Substitutions in a minibinder against bacterial peptide deformylase

Target, bacterial peptide deformylase: MAILPIVTGVQDKILRTESKPVKNIDKKIKKLIKDMTDTVIDVDGLGIAAPQVGVNLRIYIARLNHGTRHEMWVPMINPEFLQLGGKREKNEEGCLSIPNKFGDVERRTEVLMRYQDEKGKTHVLQLDSLNARIMQHEMDHLNGTLIADHWKKEPRDG

Starting binder, 86 residues: GMNREEFYEQVDYAIENPDAGVQFFDLLDEDDNVVVDVVIFKDEEGEAQIDVLDDDGNSRRLKDKAELEEYLAKRPQIEYVEEEPV

The site lay mainly along two stretches of target strand, Glu80 to Gly85 and Lys121 to Gln126, together with the target's Arg108, Leu112 and Arg114. It mixed hydrophobic side chains, such as Leu82, Leu112 and Val124, with polar and charged ones, and the starting binder faced it mostly with strands of its own. All structures and binding outcomes here were computed rather than measured, so they may be mistaken.

1. I'd call R61F a heavy loser for predicted binding against the starting design. The binder's Arg61, on strand 4, had made a hydrogen bond to the backbone of target Leu82. A phenylalanine side chain cannot donate that bond, which may explain the loss, but the variant could not be placed reliably on the target, so its new contacts were unknown.

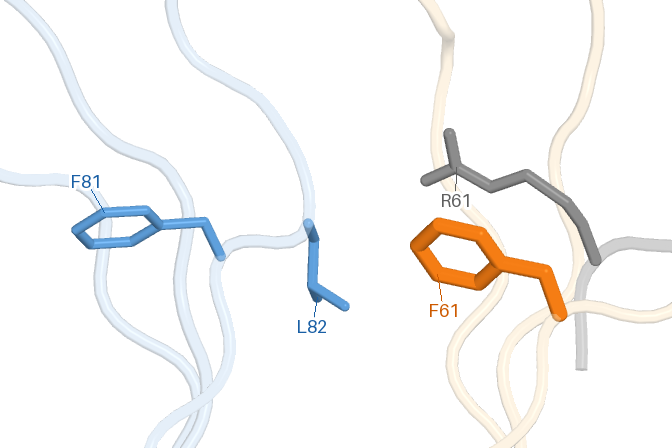
R61F beside target Phe81 and Leu82, with the old side chain gray, the new one orange and target residues blue, as in all the close-ups. Here and below, any dashes link polar atoms that lie close in one sampled model; the text follows the consensus of the predictions, so the two can differ.

2. Grafting F41W onto the running best, still the starting design, greatly loosened its predicted grip. Phe41, on binder strand 2, had rested against target Leu82, Gln83 and Leu112. No trustworthy pose emerged with tryptophan. My inference is that its larger double ring fitted poorly into a space that suited phenylalanine.

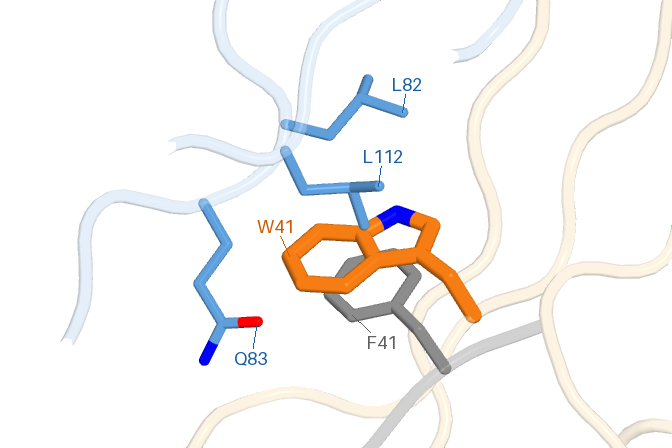
F41W with target Leu82, Gln83 and Leu112.

3. The V86L variant was predicted to bind far worse. Val86, the binder's last residue, had lain in a loop against target Val124 and Leu125. Leucine is also hydrophobic but is longer and branches farther from the backbone. With the variant's placement uncertain, the contacts did not explain so large a loss.

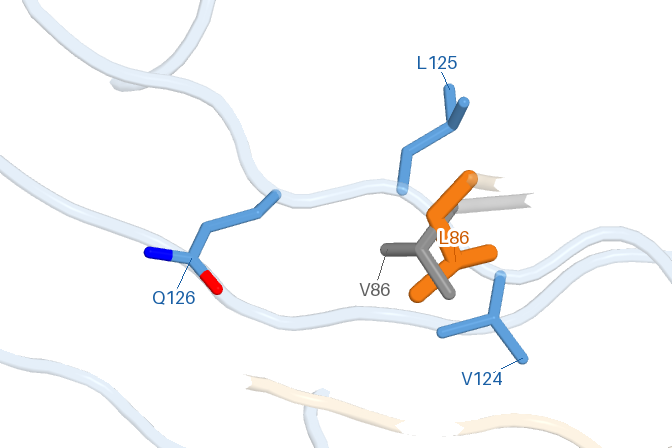
V86L laid onto the earlier design's pose, with target Val124, Leu125 and Gln126.

4. The computed outcome for L53A with R61W, compared with the running best, was a large loss. Leu53 on binder strand 3 had leaned on target Arg114, while binder Arg61 had bonded to the backbone of target Leu82. Alanine offers less packing surface and tryptophan lacks arginine's flexible reach, but there was no dependable pose, and the pair alone could not show how the blame divided.

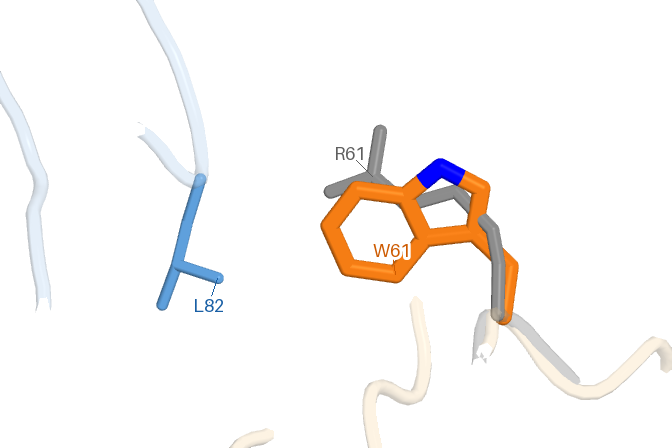
R61W laid onto the earlier design's pose, with target Leu82.

5. Two substitutions were made to the binder, N17D and L72V, and the predicted outcome was an improvement. Neither position, 17 in a loop or 72 in helix 2, held a steady target contact before or after. Elsewhere, binder Asp51 gained packing against target Leu82 and a salt bridge to target Arg114, while binder Val39 and Val86 lost touch with target Val124 and Leu125, respectively. The benefit may have come from a shift in how the binder sat, and neither substitution could be credited alone. Both were carried forward.

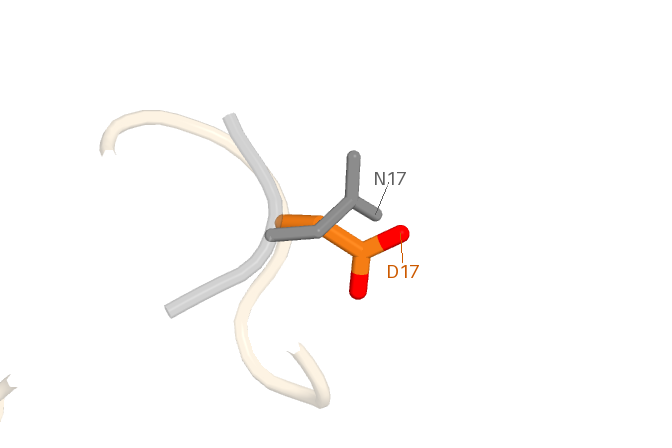
N17D, with no target residue near enough to be drawn.

6. I'd call D26Q a winner for predicted binding. On binder strand 1, Asp26 had made no lasting contact, and Gln26 only grazed target Thr122. The salt bridge from binder Glu84 to target Lys121 disappeared. A longer, neutral side chain may have suited this edge of the interface, though such a light contact did not really explain the gain. D26Q joined N17D and L72V in the running best.

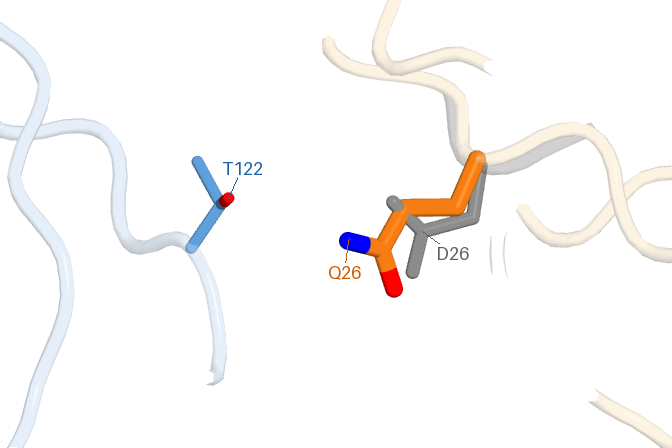
D26Q with target Thr122.

7. Adding D43V and S59G to the running best sharply weakened its modelled grip. Asp43 on binder strand 2 had just brushed target Gln83, whereas Ser59 on binder strand 4 had formed a hydrogen bond with target Glu80. Glycine removes that hydroxyl and tends to destabilize strands, so it was a plausible culprit. However, the variant had no reliable pose, and neither substitution was tried alone.

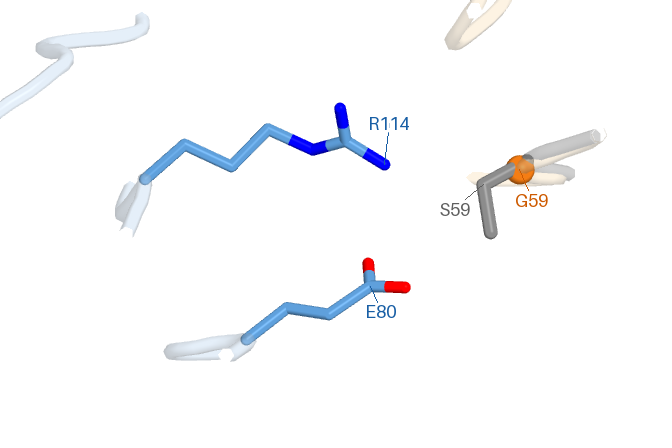
S59G laid onto the earlier design's pose, with target Glu80 and Arg114.

8. The variant with F24I and Q26N was expected to bind much worse. On binder strand 1, Phe24 had spanned target Thr122, His123 and Val124. Ile24 reached only Val124, and the binder's shorter Asn26 lost the faint touch on Thr122. Despite some new contacts elsewhere, binder Val39 left target Leu82, and binder Phe41 and Lys42 gave up their packing and backbone hydrogen bond, respectively, with target Gln83. Losing the broad ring may have unsettled the interface, although Q26N could have contributed.

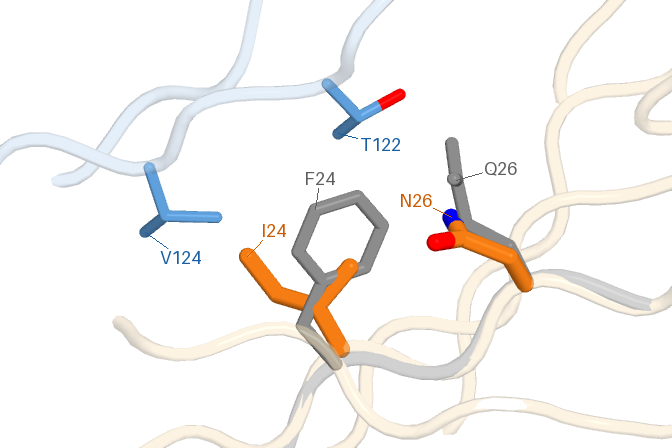
F24I and Q26N, with the old binder laid onto the new pose beside target Thr122 and Val124.

9. For N33E with R61Q, the predicted outcome against the running best was a loss. Binder position 33, in a loop, had no steady contact in either form. Gln61 lost the hydrogen bond that the binder's arginine had made to the backbone of target Leu82. Glutamine can donate hydrogen bonds but was perhaps too short here, though an effect of N33E could not be excluded.

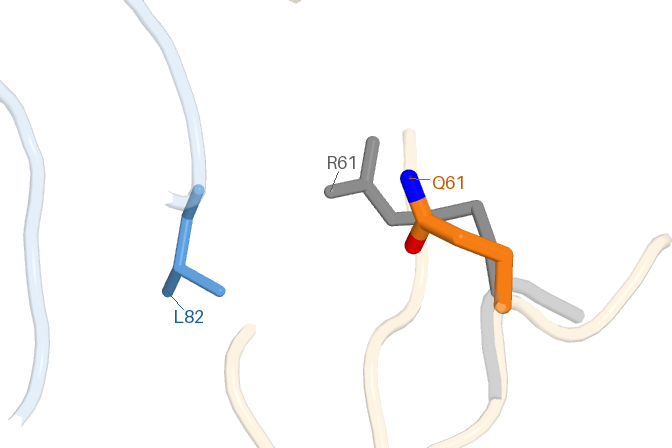
R61Q with target Leu82.

10. The binder received E44Q, and predicted binding stayed about the same. Glu44, in a binder loop, had formed a salt bridge with target Arg108. Gln44 merely skimmed target Gln83, Gly85, Gly86 and Arg108, while binder Val86 regained target Leu125. Salt bridges open to water often contribute little, which may have applied here. The substitution was not kept.

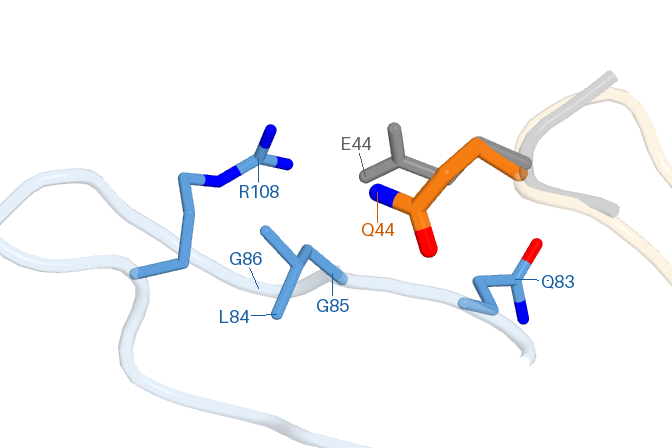
E44Q with target Gln83, Leu84, Gly85, Gly86 and Arg108.

11. I'd call F24D a loser for modelled binding. Aspartate kept the contact with target Val124 but not those the ring had made with Thr122 and His123. Binder Asp37 also lost its hydrogen bond to target Thr122, although binder Glu84 paired with target Lys121 again. A small, charged side chain was probably a poor cover for this partly hydrophobic patch.

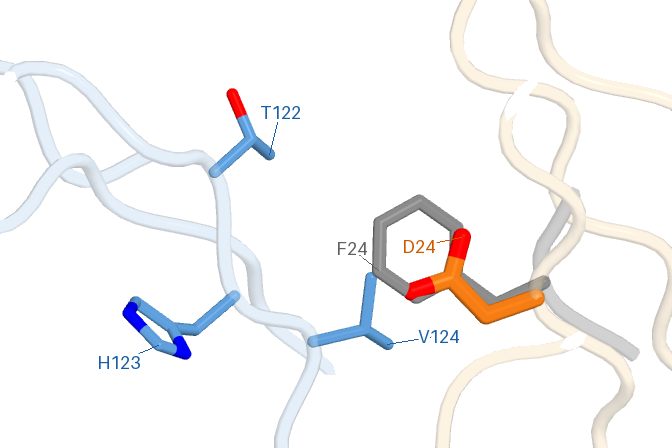
F24D with target Thr122, His123 and Val124.

12. Grafting R61W alone onto the running best loosened its predicted grip. Tryptophan lay against target Leu82 instead of bonding to its backbone. Binder Val86 picked up target Leu125, but the hydrogen bonds from binder Lys42 to target Gln83 and from binder Ser59 to target Glu80 were lost. The extra packing apparently could not repay the missing polar contacts.

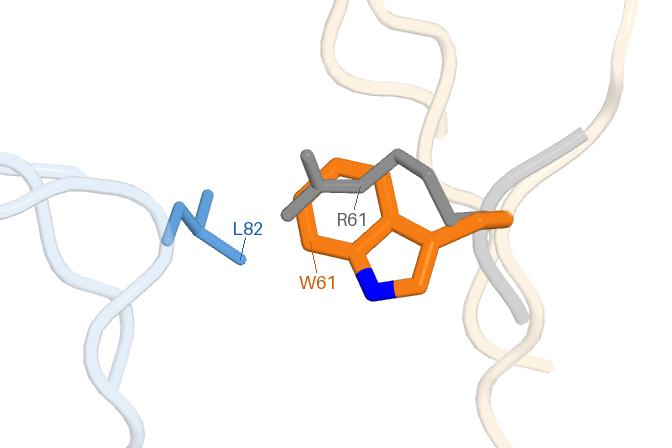
R61W with target Leu82.

13. The D37N variant was predicted to bind about as well as the running best. On binder strand 2, Asp37 had both touched target Thr122 and formed a hydrogen bond with it. The similarly sized asparagine kept only the packing, which suggested that this bond and the negative charge were dispensable. The running best retained aspartate.

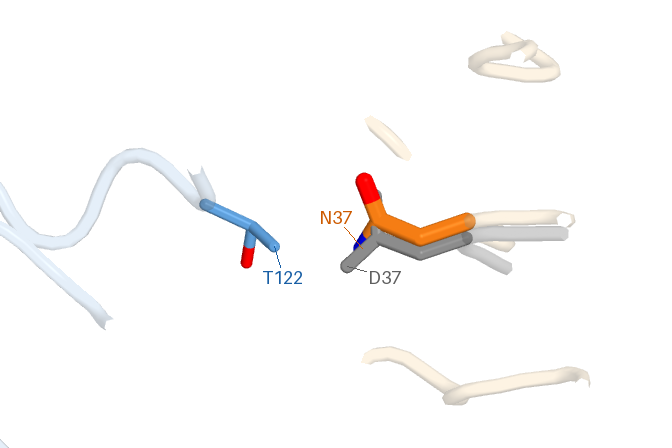
D37N with target Thr122.

14. The computed outcome for D37Q with L53E, relative to the running best, was a large loss. Binder Gln37 preserved both the packing and the hydrogen bond with target Thr122. Binder Glu53 stayed against target Arg114 and added a salt bridge to it, but also brought a negative charge close to target Glu80. Repulsion may have outweighed the new pairing, although the two substitutions were not separated.

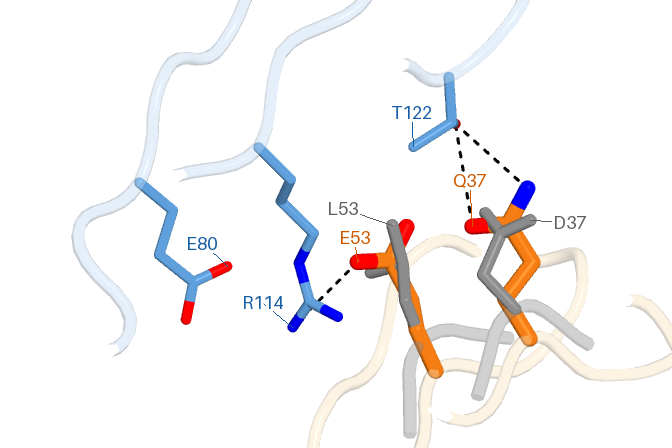
L53E and D37Q with target Glu80, Arg114 and Thr122.

15. F41L and P85Y were made together, and the result was a steep decline in predicted binding. Binder Leu41 kept target Gln83 but missed Leu82 and Leu112, which the ring had reached. In the binder's tail, Tyr85 lost proline's glancing contact with target Val124. Binder Gln49 replaced Arg61 in bonding to the backbone of target Leu82, and binder Asp51 lost its salt bridge to target Arg114. I suspect the reduced hydrophobic packing, but P85Y may have shared the blame.

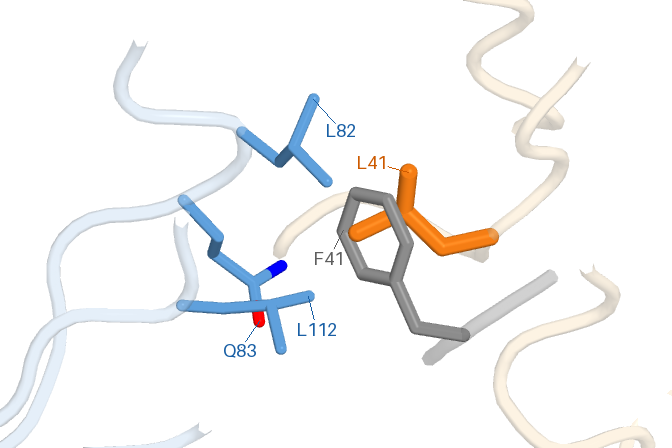
F41L with target Leu82, Gln83 and Leu112.

16. I'd call L53K neutral for predicted binding. Like leucine, the binder's lysine lay against target Arg114, now setting two positive charges close together. It also formed a salt bridge with target Glu80, which lost its hydrogen bond to binder Ser59. The gains and costs plausibly cancelled, and leucine stayed.

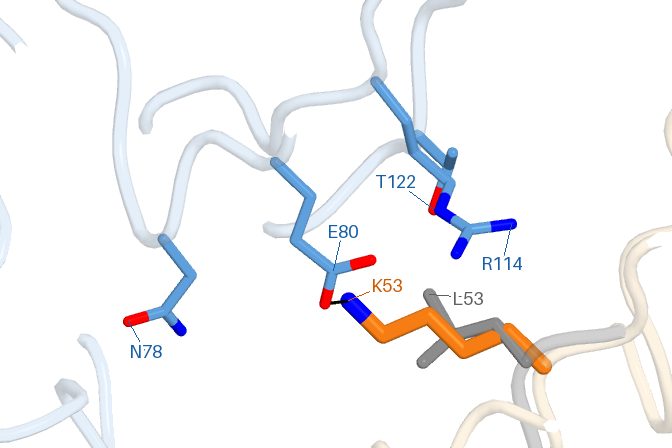
L53K with target Asn78, Glu80, Arg114 and Thr122.

17. Putting F24L into the running best greatly weakened its computed grip. Leucine held on to target Val124 but lost Thr122 and His123. The backbone hydrogen bond between binder Lys42 and target Gln83 also went, while binder Glu84 regained its salt bridge to target Lys121. Hydrophobicity alone seemed insufficient here, probably because leucine lacks the ring's broad, flat face.

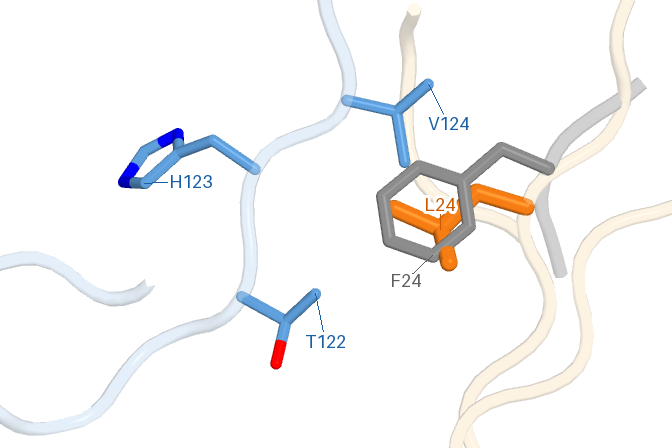
F24L with target Thr122, His123 and Val124.

The best overall was design 6, which carried N17D, D26Q and L72V. It was predicted to bind far better than the starting design, and its interface was modelled with confidence.

Final binder: GMNREEFYEQVDYAIEDPDAGVQFFQLLDEDDNVVVDVVIFKDEEGEAQIDVLDDDGNSRRLKDKAELEEYVAKRPQIEYVEEEPV

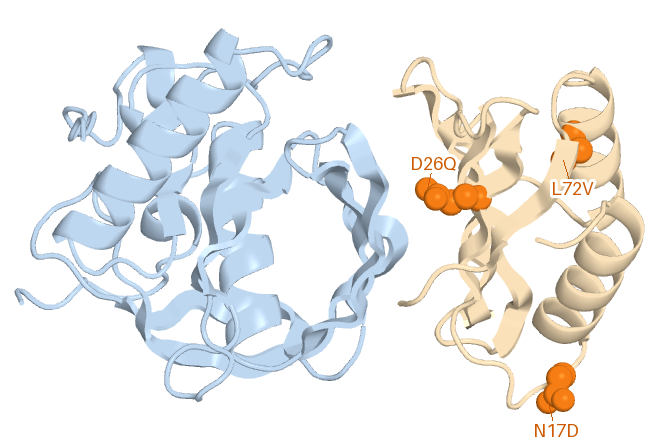
The final complex, with the target pale blue, the binder pale orange and the side chains changed by N17D, D26Q and L72V as orange spheres.

For this target, the predictions favored a binder sheet with two phenylalanines: Phe24 across target Thr122, His123 and Val124, and Phe41 against target Leu82, Gln83 and Leu112. Every design with a smaller residue at either position fared worse, as did tryptophan at 41. They also favored a long hydrogen bond donor, binder Arg61, reaching the backbone of target Leu82, and valine over leucine at binder position 86.

Around those residues, the favored design linked binder Lys42 to target Gln83 by a backbone hydrogen bond, binder Ser59 to target Glu80, and binder Asp51 to target Arg114, though none of these positions was changed alone. Leucine sufficed at binder position 53, near the target's oppositely charged Glu80 and Arg114, where either charge met both a partner and a repelling neighbor. Binder positions 37 and 44 tolerated the matching neutral amides. The predicted gains came from substitutions at the rim or away from the interface, so the predictions favored exploring there while avoiding changes to the two rings or Arg61.